# Acyl-CoA thioesterase minibinder: substitutions, round by round

The target is an acyl-CoA thioesterase from Alkalihalobacterium.

Target sequence: MNQVSTNTVKVRVCETDALGHISNISYFIYFEEARVEFFKRLSGEGAMKDLDIILAHTECNFVNQGYFDDTLTVTTFVERVGNSSIQLIHQIKNQKHQLIAEGKATVVYFDFQRQRSIPLTTKMKEQLNRFSISTPS

Starting binder: GPSYEIGADTDRDGDDLRAIISVDDEPVAEYSADLSEPYPQDVEPVELPDGLLANASINSRADGDDALLFVFLFDAETNELVAAQAWRIR

Predicted structure:
Amino acid sequence: MNQVSTNTVKVRVCETDALGHISNISYFIYFEEARVEFFKRLSGEGAMKDLDIILAHTECNFVNQGYFDDTLTVTTFVERVGNSSIQLIHQIKNQKHQLIAEGKATVVYFDFQRQRSIPLTTKMKEQLNRFSISTPS
Amino acid sequence: GPSYEIGADTDRDGDDLRAIISVDDEPVAEYSADLSEPYPQDVEPVELPDGLLANASINSRADGDDALLFVFLFDAETNELVAAQAWRIR
Repeated sequence: MNQVSTNTVKVRVCETDALGHISNISYFIYFEEARVEFFKRLSGEGAMKDLDIILAHTECNFVNQGYFDDTLTVTTFVERVGNSSIQLIHQIKNQKHQLIAEGKATVVYFDFQRQRSIPLTTKMKEQLNRFSISTPS
Repeated sequence: GPSYEIGADTDRDGDDLRAIISVDDEPVAEYSADLSEPYPQDVEPVELPDGLLANASINSRADGDDALLFVFLFDAETNELVAAQAWRIR
């Protein structure tokens, strides 16, 4: 059975532009928070430390407008697991269940002391695959 | 809390996608999408028994044949997400 990672955001006024719309930059903050929450769930030792991964690529598809005081549900899925990399997809829905934005991120498991990527452990790959996108029958 | 199993039975004909969604092996919703659209598409929620709402999002991929189908189950009173599943549609 696949698992899902989710977190909720209440949009603050400082996250909106002069027209009351969520600024484009704010969506990337929401994706970052979702990644932090996702990796906290994977850590067998508690919270995922900032020093264990780096962000190599991120993108956003802006689908519908979001507004101040919206309640957003951010859901995270694993699209692909590589040797040292993880490709994530984020789906953002508002309180009316409308799709607001979709994010993608590639993160790399990284040793900051040695400044090198490191292979994902077998345990991490197994846990990541529980959040993977399926193929229908 | 309760655990729900979401299933999908998909039929793709070129750019036309049809999906039948099941919850705990019971068909509960049918969605259709035009995969020629280059951006993620939203689908209207469907009310289900036991105070649930089912909602879907479909992402056609501009650089390939694969599409992604996301299905979400929400508690209709609280709007909290109780289950979600995603599929790659070839």

Structures and outcomes alike are computed, not measured: every effect below rests on how a structure prediction model rates the interface.

## Round 1: Leu53→Ser + Arg88→Asn

Per the model, Leu53→Ser + Arg88→Asn probably impairs recognition of the target, and by a large margin, so the starting design remains the parent (the best design so far). In the parent, binder Leu53 on strand 5 rests against target His97. Arg88 on strand 7 forms a salt bridge with target Glu79 and pairs backbone to backbone with target Ser134. The variant is no longer placed with confidence, so its contacts can't be read. One likely factor is charge: asparagine has none to offer Glu79. The two changes can't be separated here.

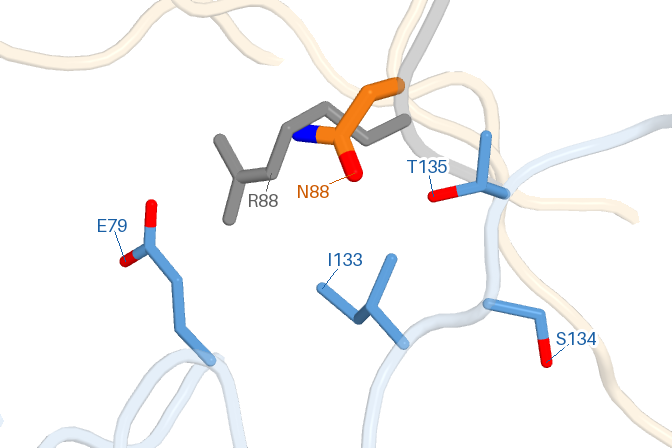
Close-up of Arg88→Asn laid onto the earlier design's pose, with the old side chain in gray, the new one in orange and target Glu79, Ile133, Ser134 and Thr135 in blue. The close-ups each come from a single predicted structure, whose polar contacts are dashed; the text goes by what most predictions agree on, which may be fewer bonds.

## Round 2: Phe74→Thr + Trp87→Asn

The Phe74→Thr + Trp87→Asn variant is thought to leave this binder far less able to bind the target, and the parent stands. Phe74, on strand 6, packs against target His97. Trp87, on strand 7, covers target Ser134, Thr135 and Pro136. Both replacements are smaller, polar and without an aromatic ring, which probably costs contact area at two separate places. The model doesn't settle on a docked position, so the share of each is unknown.

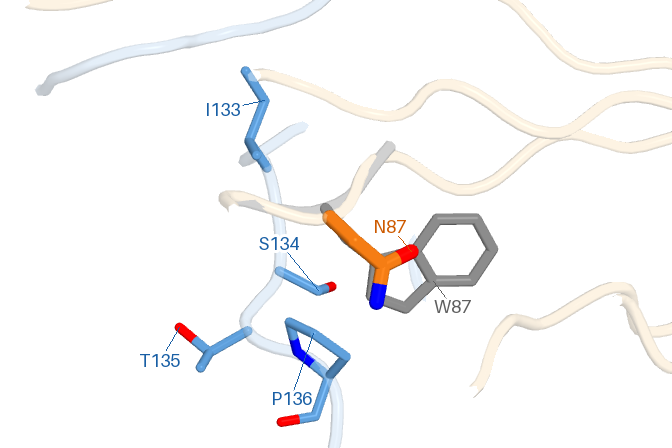
Close-up of Trp87→Asn laid onto the earlier design's pose, with target Ile133, Ser134, Thr135 and Pro136.

## Round 3: Leu68→Phe + Phe72→Val + Phe74→His

Leu68→Phe + Phe72→Val + Phe74→His may render the binder, relative to the parent, far less potent at binding the target, according to the prediction. The parent is kept. All three residues sit on strand 6. Leu68 touches target Ile133, Phe72 spans target Thr75, Phe77, Gln91 and Lys93, and Phe74 meets target His97. Valine is much smaller than phenylalanine and probably can't span the same four residues. With the binding pose lost, that remains one suspect among three.

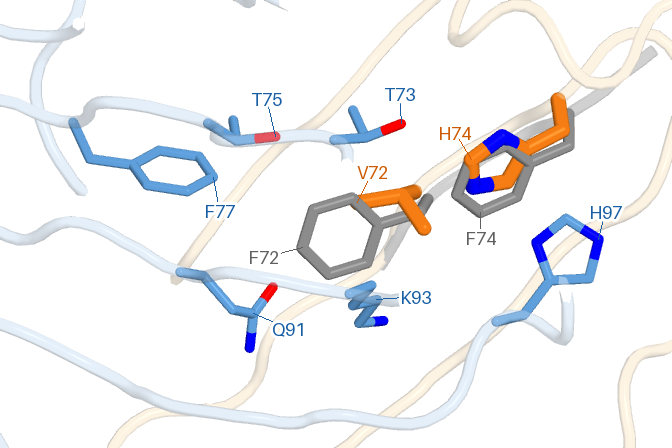
Close-up of Phe72→Val and Phe74→His, with target Thr73, Thr75, Phe77, Gln91, Lys93 and His97.

## Round 4: Asn55→His + Phe72→Val

Following Asn55→His + Phe72→Val, predicted binding to the target is sharply reduced, and the parent stays in place. Asn55, on strand 5, hydrogen-bonds to target Lys93 and packs against target His97. Phe72→Val returns from the previous round, again in poor company or as poor company itself. Histidine is bulkier than asparagine and may not fit the same spot beside Lys93. Once more the model gives no trustworthy arrangement to check this against.

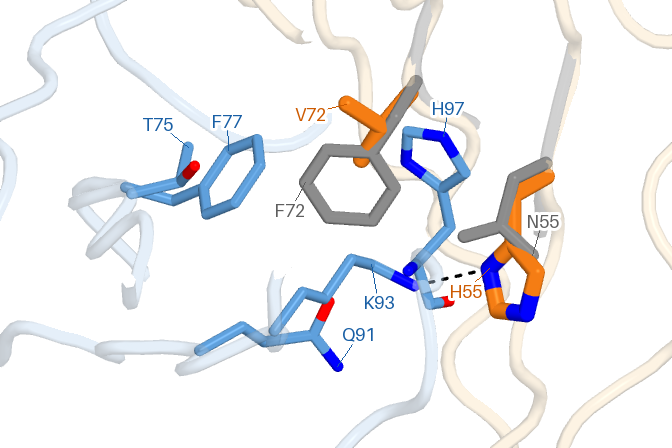
Close-up of Asn55→His and Phe72→Val, with target Thr75, Phe77, Gln91, Lys93 and His97.

## Round 5: Asp42→Ser + Ala86→Thr

Annotation for the binder: Asp42→Ser + Ala86→Thr is predicted to make it bind the target much worse, so the parent is unchanged. Asp42, in a loop, forms a salt bridge with target Lys93, and its side chain hydrogen-bonds to the backbone of target Leu99. Ala86, on strand 7, packs on target Phe77 and Ile133 while its backbone pairs with target Ser134. Serine lacks the charge that Asp42 brings to Lys93, a plausible loss. The added bulk at 86 may matter too, and the uncertain pose can't tell them apart.

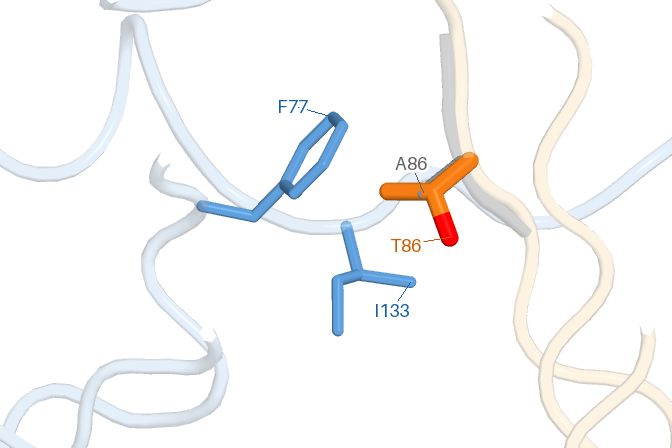
Close-up of Ala86→Thr, with target Phe77 and Ile133.

## Round 6: Asn55→Asp + Arg61→Met

Per the model, Asn55→Asp + Arg61→Met probably impairs recognition of the target, though less drastically than the earlier rounds. The parent is retained. This time the pose is readable. Asp55 swaps a hydrogen bond to target Lys93 for a salt bridge, but no longer packs on target His97. Arg61, a loop residue, had a salt bridge with target Glu79; Met61 instead packs on target Glu59, Asn61, Glu102 and Gly103. An uncharged methionine beside two acids is probably a poor trade for that lost ion pair.

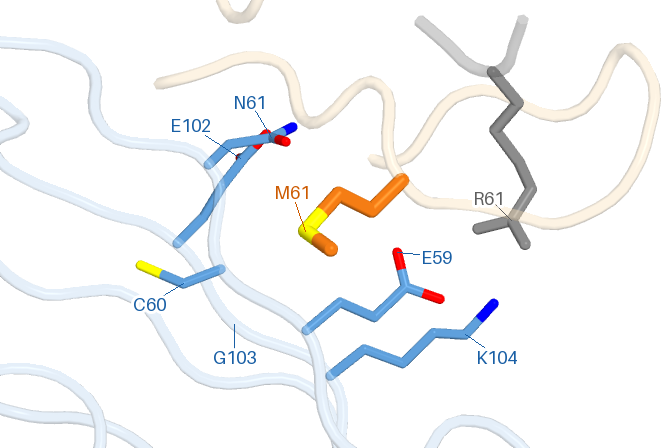
Close-up of Arg61→Met, the old binder laid onto the new pose, with target Glu59, Cys60, Asn61, Glu102, Gly103 and Lys104.

## Round 7: Ser57→Tyr + Ile89→Tyr

The Ser57→Tyr + Ile89→Tyr variant is thought to leave this binder far less able to bind the target, and the parent holds. Ser57, on strand 5, is a small residue that hydrogen-bonds to target Gln91 and Lys93. Ile89, near the end of strand 7, packs on target Pro136. Tyrosine is far larger than serine, so crowding at position 57 is a reasonable guess. No dependable pose survives to confirm it, and Ile89→Tyr could share the blame.

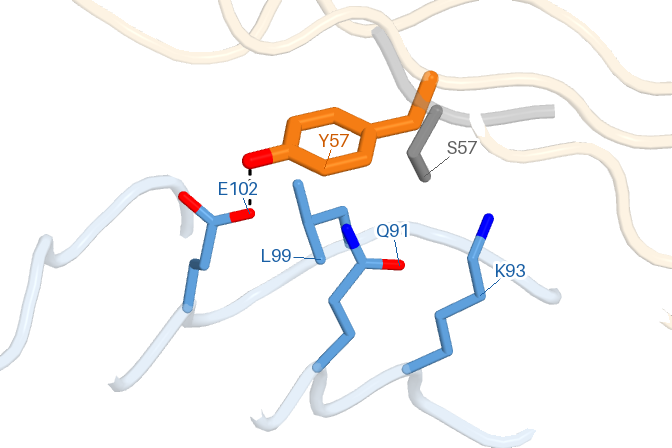
Close-up of Ser57→Tyr, with target Gln91, Lys93, Leu99 and Glu102.

## Round 8: Gln41→Ser + Phe72→Ser + Trp87→Phe

Gln41→Ser + Phe72→Ser + Trp87→Phe may render the binder, relative to the parent, more potent at binding the target, the model suggests. All three substitutions carry forward into a new parent. Position 41 has no steady target contact before or after. Ser72 gives up nearly everything Phe72 touched, keeping only a marginal contact with target Lys93. Phe87 still packs on target Ser134 and Pro136, probably because it keeps an aromatic ring. Elsewhere, binder Ala8 and Thr10 gain backbone pairing with target Ser137, and Tyr39 gains a hydrogen bond to target Asn61, while Pro40 loses its contacts. Which substitution helps is not isolated.

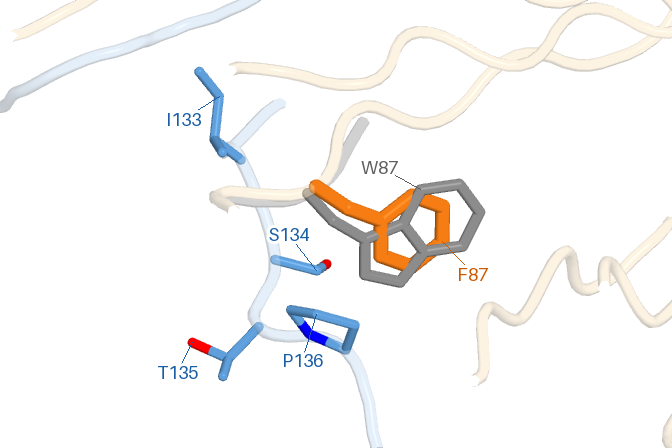
Close-up of Trp87→Phe, with target Ile133, Ser134, Thr135 and Pro136.

## Round 9: Asp25→Gly + Asn55→Val

Following Asp25→Gly + Asn55→Val, predicted binding to the target is sharply reduced, so the round 8 design stays the parent. Asp25 is a loop residue with no steady target contact. Asn55 hydrogen-bonds to target Lys93 and to the backbone of target His97; Val55 packs on both residues but can't make those side-chain hydrogen bonds. Binder Thr10 also loses its backbone pairing with target Ser137. The lost polarity at 55 may contribute, but the contacts alone don't account for so large a drop.

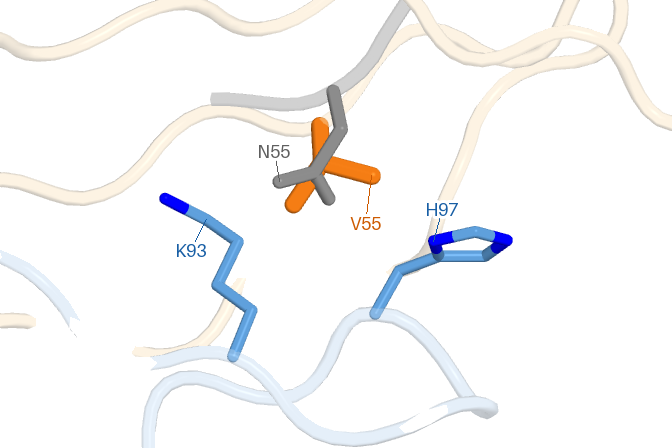
Close-up of Asn55→Val, with target Lys93 and His97.

## Round 10: Ala8→Val + Asn55→Val

Annotation for the binder: Ala8→Val + Asn55→Val is predicted to make it bind the target better, and both substitutions join the parent. Val8, on strand 1, keeps its backbone pairing with target Ser137 and now also packs on target Pro136, probably thanks to its larger nonpolar side chain. Val55 makes the same contacts with target Lys93 and His97 as in round 9, and binder Leu53 regains its contact with His97. So Val55 isn't ruinous in itself, which shifts suspicion for round 9 toward Asp25→Gly, without proving it.

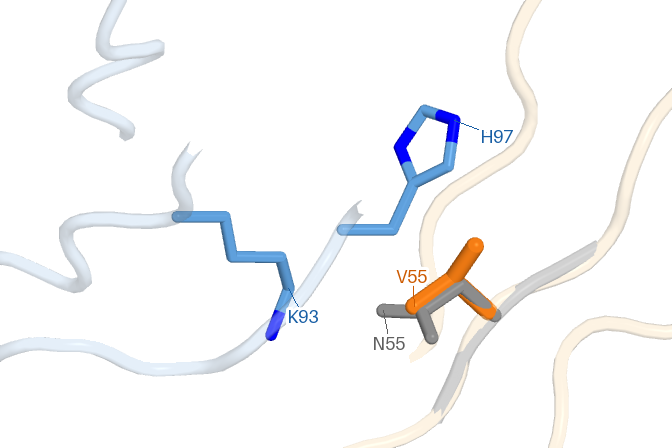
Close-up of Asn55→Val, with target Lys93 and His97.

## Round 11: Asp13→Ser + Leu52→Thr

Per the model, Asp13→Ser + Leu52→Thr probably impairs recognition of the target severely, and the parent is kept. Neither residue has a steady target contact, before or after. Yet their neighbors shift: binder Leu53 loses target His97 and Val55 loses target Lys93, while Phe74 picks up Lys93 and Leu81 picks up target Val4. The effect is presumably indirect, perhaps because threonine is smaller and more polar than leucine. The contacts don't settle it.

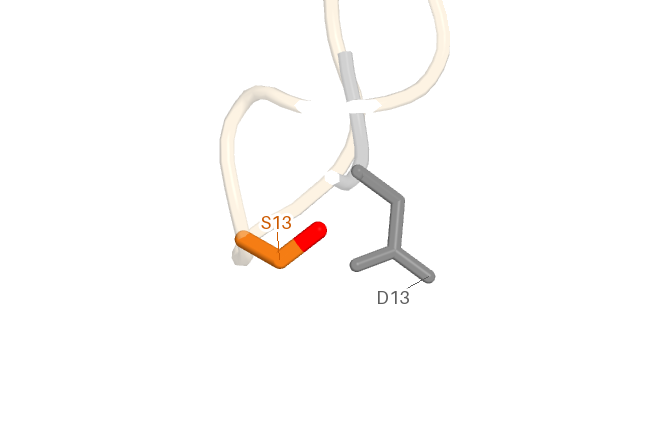
Close-up of Asp13→Ser, where no target residue is close enough to be drawn.

## Round 12: Thr10→Val + Asp11→Arg

The Thr10→Val + Asp11→Arg variant is thought to leave this binder about as able to bind the target as before, so the parent isn't replaced. On strand 1, Thr10 packs on target Pro136, and so does Val10; the two side chains are similar in size, which probably explains the tolerance. Position 11 has no steady target contact, even as arginine. Contact with target His97 passes from binder Leu53 to Pro45, apparently at little cost.

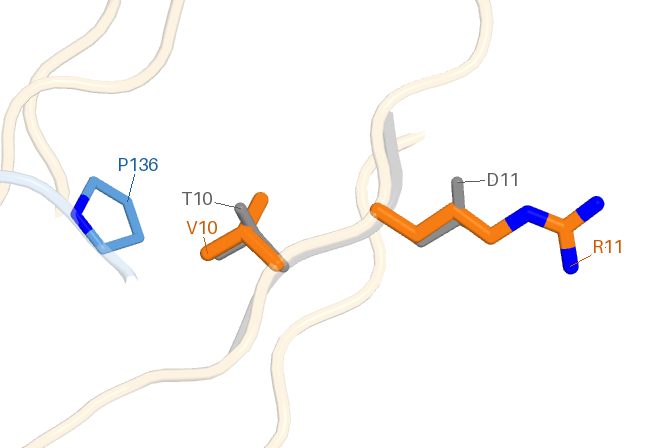
Close-up of Thr10→Val and Asp11→Arg, with target Pro136.

## Round 13: Val8→Ala + Glu26→Val + Val55→Phe

Val8→Ala + Glu26→Val + Val55→Phe may render the binder, relative to the parent, far less potent at binding the target, by the model's estimate. The parent remains. Ala8 keeps backbone pairing with target Ser137 but loses target Pro136, probably for being too small. Phe55 holds on to target His97 and drops Lys93, and binder Ser57 loses its hydrogen bond to Lys93 as well. Glu26 has no steady target contact. The three effects are not separated.

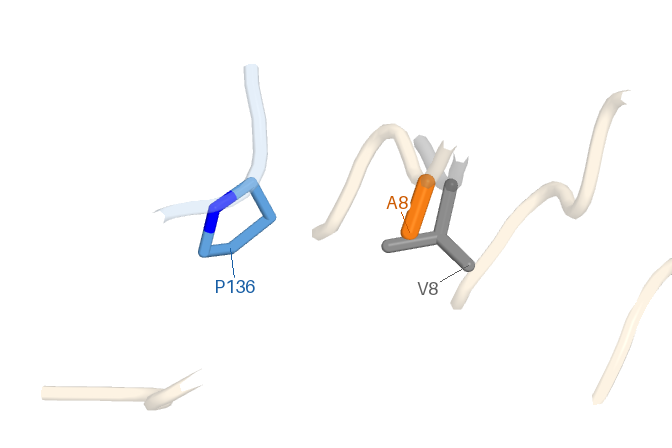
Close-up of Val8→Ala, with target Pro136.

## Round 14: Ala62→Leu + Ala84→Asp + Phe87→Glu

Following Ala62→Leu + Ala84→Asp + Phe87→Glu, predicted binding to the target falls steeply, and the parent stays. Ala84, on strand 7, packs on target Val4 and Phe77; Phe87 packs on target Ser134 and Pro136. Ala62 has only a marginal contact with target Lys104. Putting negative charge against nonpolar neighbors at 84 and 87 is the likely problem, although the variant has no reliable pose to inspect.

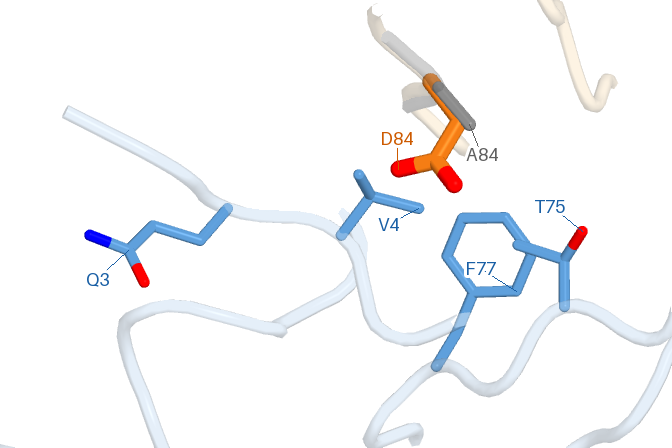
Close-up of Ala84→Asp laid onto the earlier design's pose, with target Gln3, Val4, Thr75 and Phe77.

## Round 15: Tyr39→Phe + Ala86→Lys + Phe87→Ile

Annotation for the binder: Tyr39→Phe + Ala86→Lys + Phe87→Ile is predicted to make it bind the target much worse, leaving the parent as it was. Tyr39, in a loop, hydrogen-bonds to target Asn61 and Glu102 and packs on Asn61, Val63, Leu99 and Glu102. Ala86 sits against target Phe77 and Ile133, where a long, charged lysine is probably unwelcome. Phe87→Ile removes an aromatic ring. The docked position is lost, so no single change can be blamed.

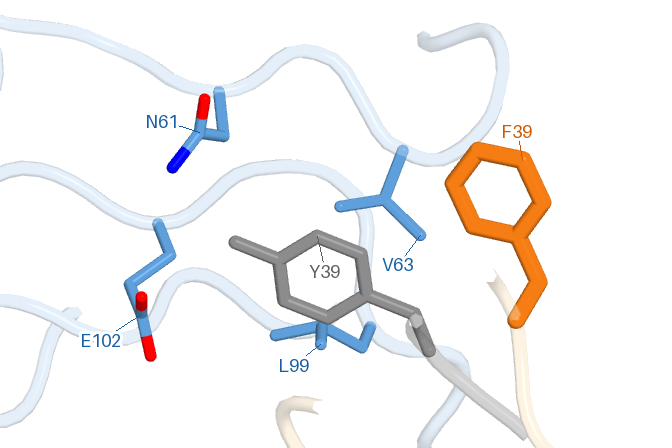
Close-up of Tyr39→Phe laid onto the earlier design's pose, with target Asn61, Val63, Leu99 and Glu102.

## Round 16: Glu26→Val + Ile58→Val

Per the model, Glu26→Val + Ile58→Val probably leaves recognition of the target about intact, and the parent carries on. Neither position, on strand 3 or strand 5, has a steady target contact, which probably explains the small effect. The Leu53-to-Pro45 handover at target His97 appears again. This also makes Glu26→Val an unlikely main cause of the round 13 result.

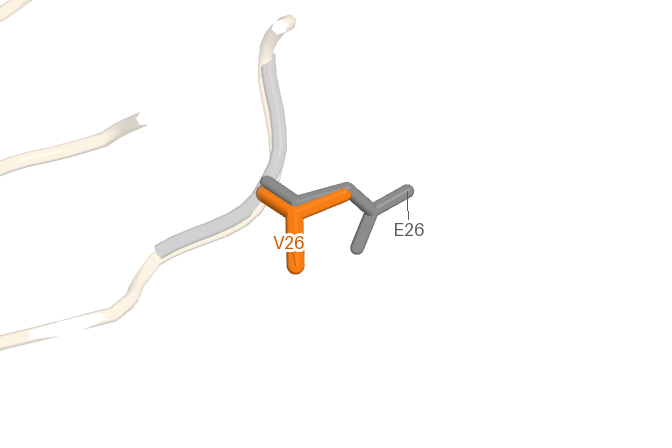
Close-up of Glu26→Val, where no target residue is close enough to be drawn.

## Round 17: Val71→Ile + Leu81→Ala

The Val71→Ile + Leu81→Ala variant is thought to leave this binder better able to bind the target, and it becomes the parent. Position 71 has no steady target contact. In its loop, Leu81 packs on target Thr6 and Thr73, while the smaller Ala81 keeps only Thr6. Binder Gln85 gains a side-chain hydrogen bond to the backbone of target Ser132, but Arg88 loses its salt bridge with target Glu79. Relief of crowding at 81 is possible; the contact list doesn't clearly explain the gain.

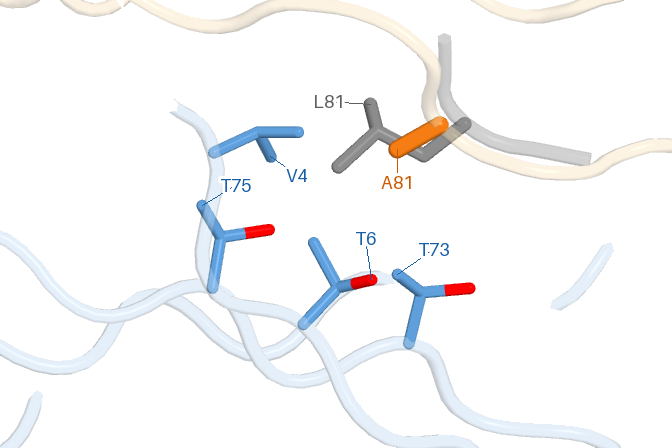
Close-up of Leu81→Ala, with target Val4, Thr6, Thr73 and Thr75.

## Round 18: Asp42→Arg + Ala81→Leu

Asp42→Arg + Ala81→Leu may render the binder, relative to the parent, less potent at binding the target, again as a prediction. The round 17 design is retained. Leu81 recovers target Thr73 as well as Thr6, so more contact doesn't mean a better result here; its bulk may be the cost. Asp42 no longer has a steady target contact in this parent, and Arg42 finds none either. The result fits round 17, though Asp42→Arg could contribute.

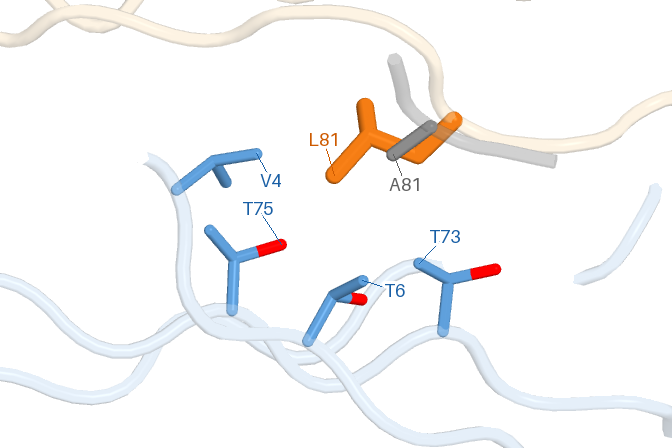
Close-up of Ala81→Leu, with target Val4, Thr6, Thr73 and Thr75.

## The overall best design

The best design is the round 17 variant, predicted to be far better than the start. It carries Ala8→Val, Gln41→Ser, Asn55→Val, Val71→Ile, Phe72→Ser, Leu81→Ala and Trp87→Phe.

Final binder: GPSYEIGVDTDRDGDDLRAIISVDDEPVAEYSADLSEPYPSDVEPVELPDGLLAVASINSRADGDDALLFISLFDAETNEAVAAQAFRIR

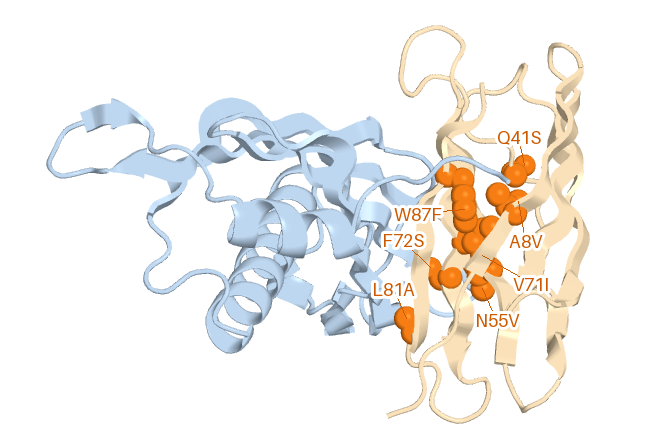
The whole final complex, target in pale blue and binder in pale orange, with side chains that differ from the start as orange spheres.

## What this target seems to want from a binder

At the target's C-terminal end, the predictions favor backbone pairing plus modest nonpolar side chains. Binder Ala86 and Arg88 pair with target Ser134, and Val8 pairs with Ser137. Around target Pro136, valine at 8 looks preferable to alanine, threonine or valine serves at 10, and an aromatic at 87 is the safest choice: asparagine, glutamate and isoleucine all appear in failed combinations.

Near target Phe77, small residues at 84 and 86 suit the site, and Phe70 packs there in the final model, though it was never varied. Avoid charge at 84 and 86, and probably extra bulk at 86. Position 72 needn't be aromatic, since serine sits in a successful trio, while valine appears in two poor combinations.

Around target Lys93 and His97, valine at 55 is favored in the right background, with phenylalanine at 74. Histidine, aspartate and phenylalanine at 55 all came with losses. Keep serine at 57 for its hydrogen bonds to Gln91 and Lys93, and tyrosine at 39 for Asn61 and Glu102. Near target Thr6, alanine at 81 looks better than leucine in both directions tested.

Finally, don't ignore residues away from the interface: rounds 9 and 11 suggest that some of them matter. Most of these lessons come from combined substitutions, so single changes would be the natural next test.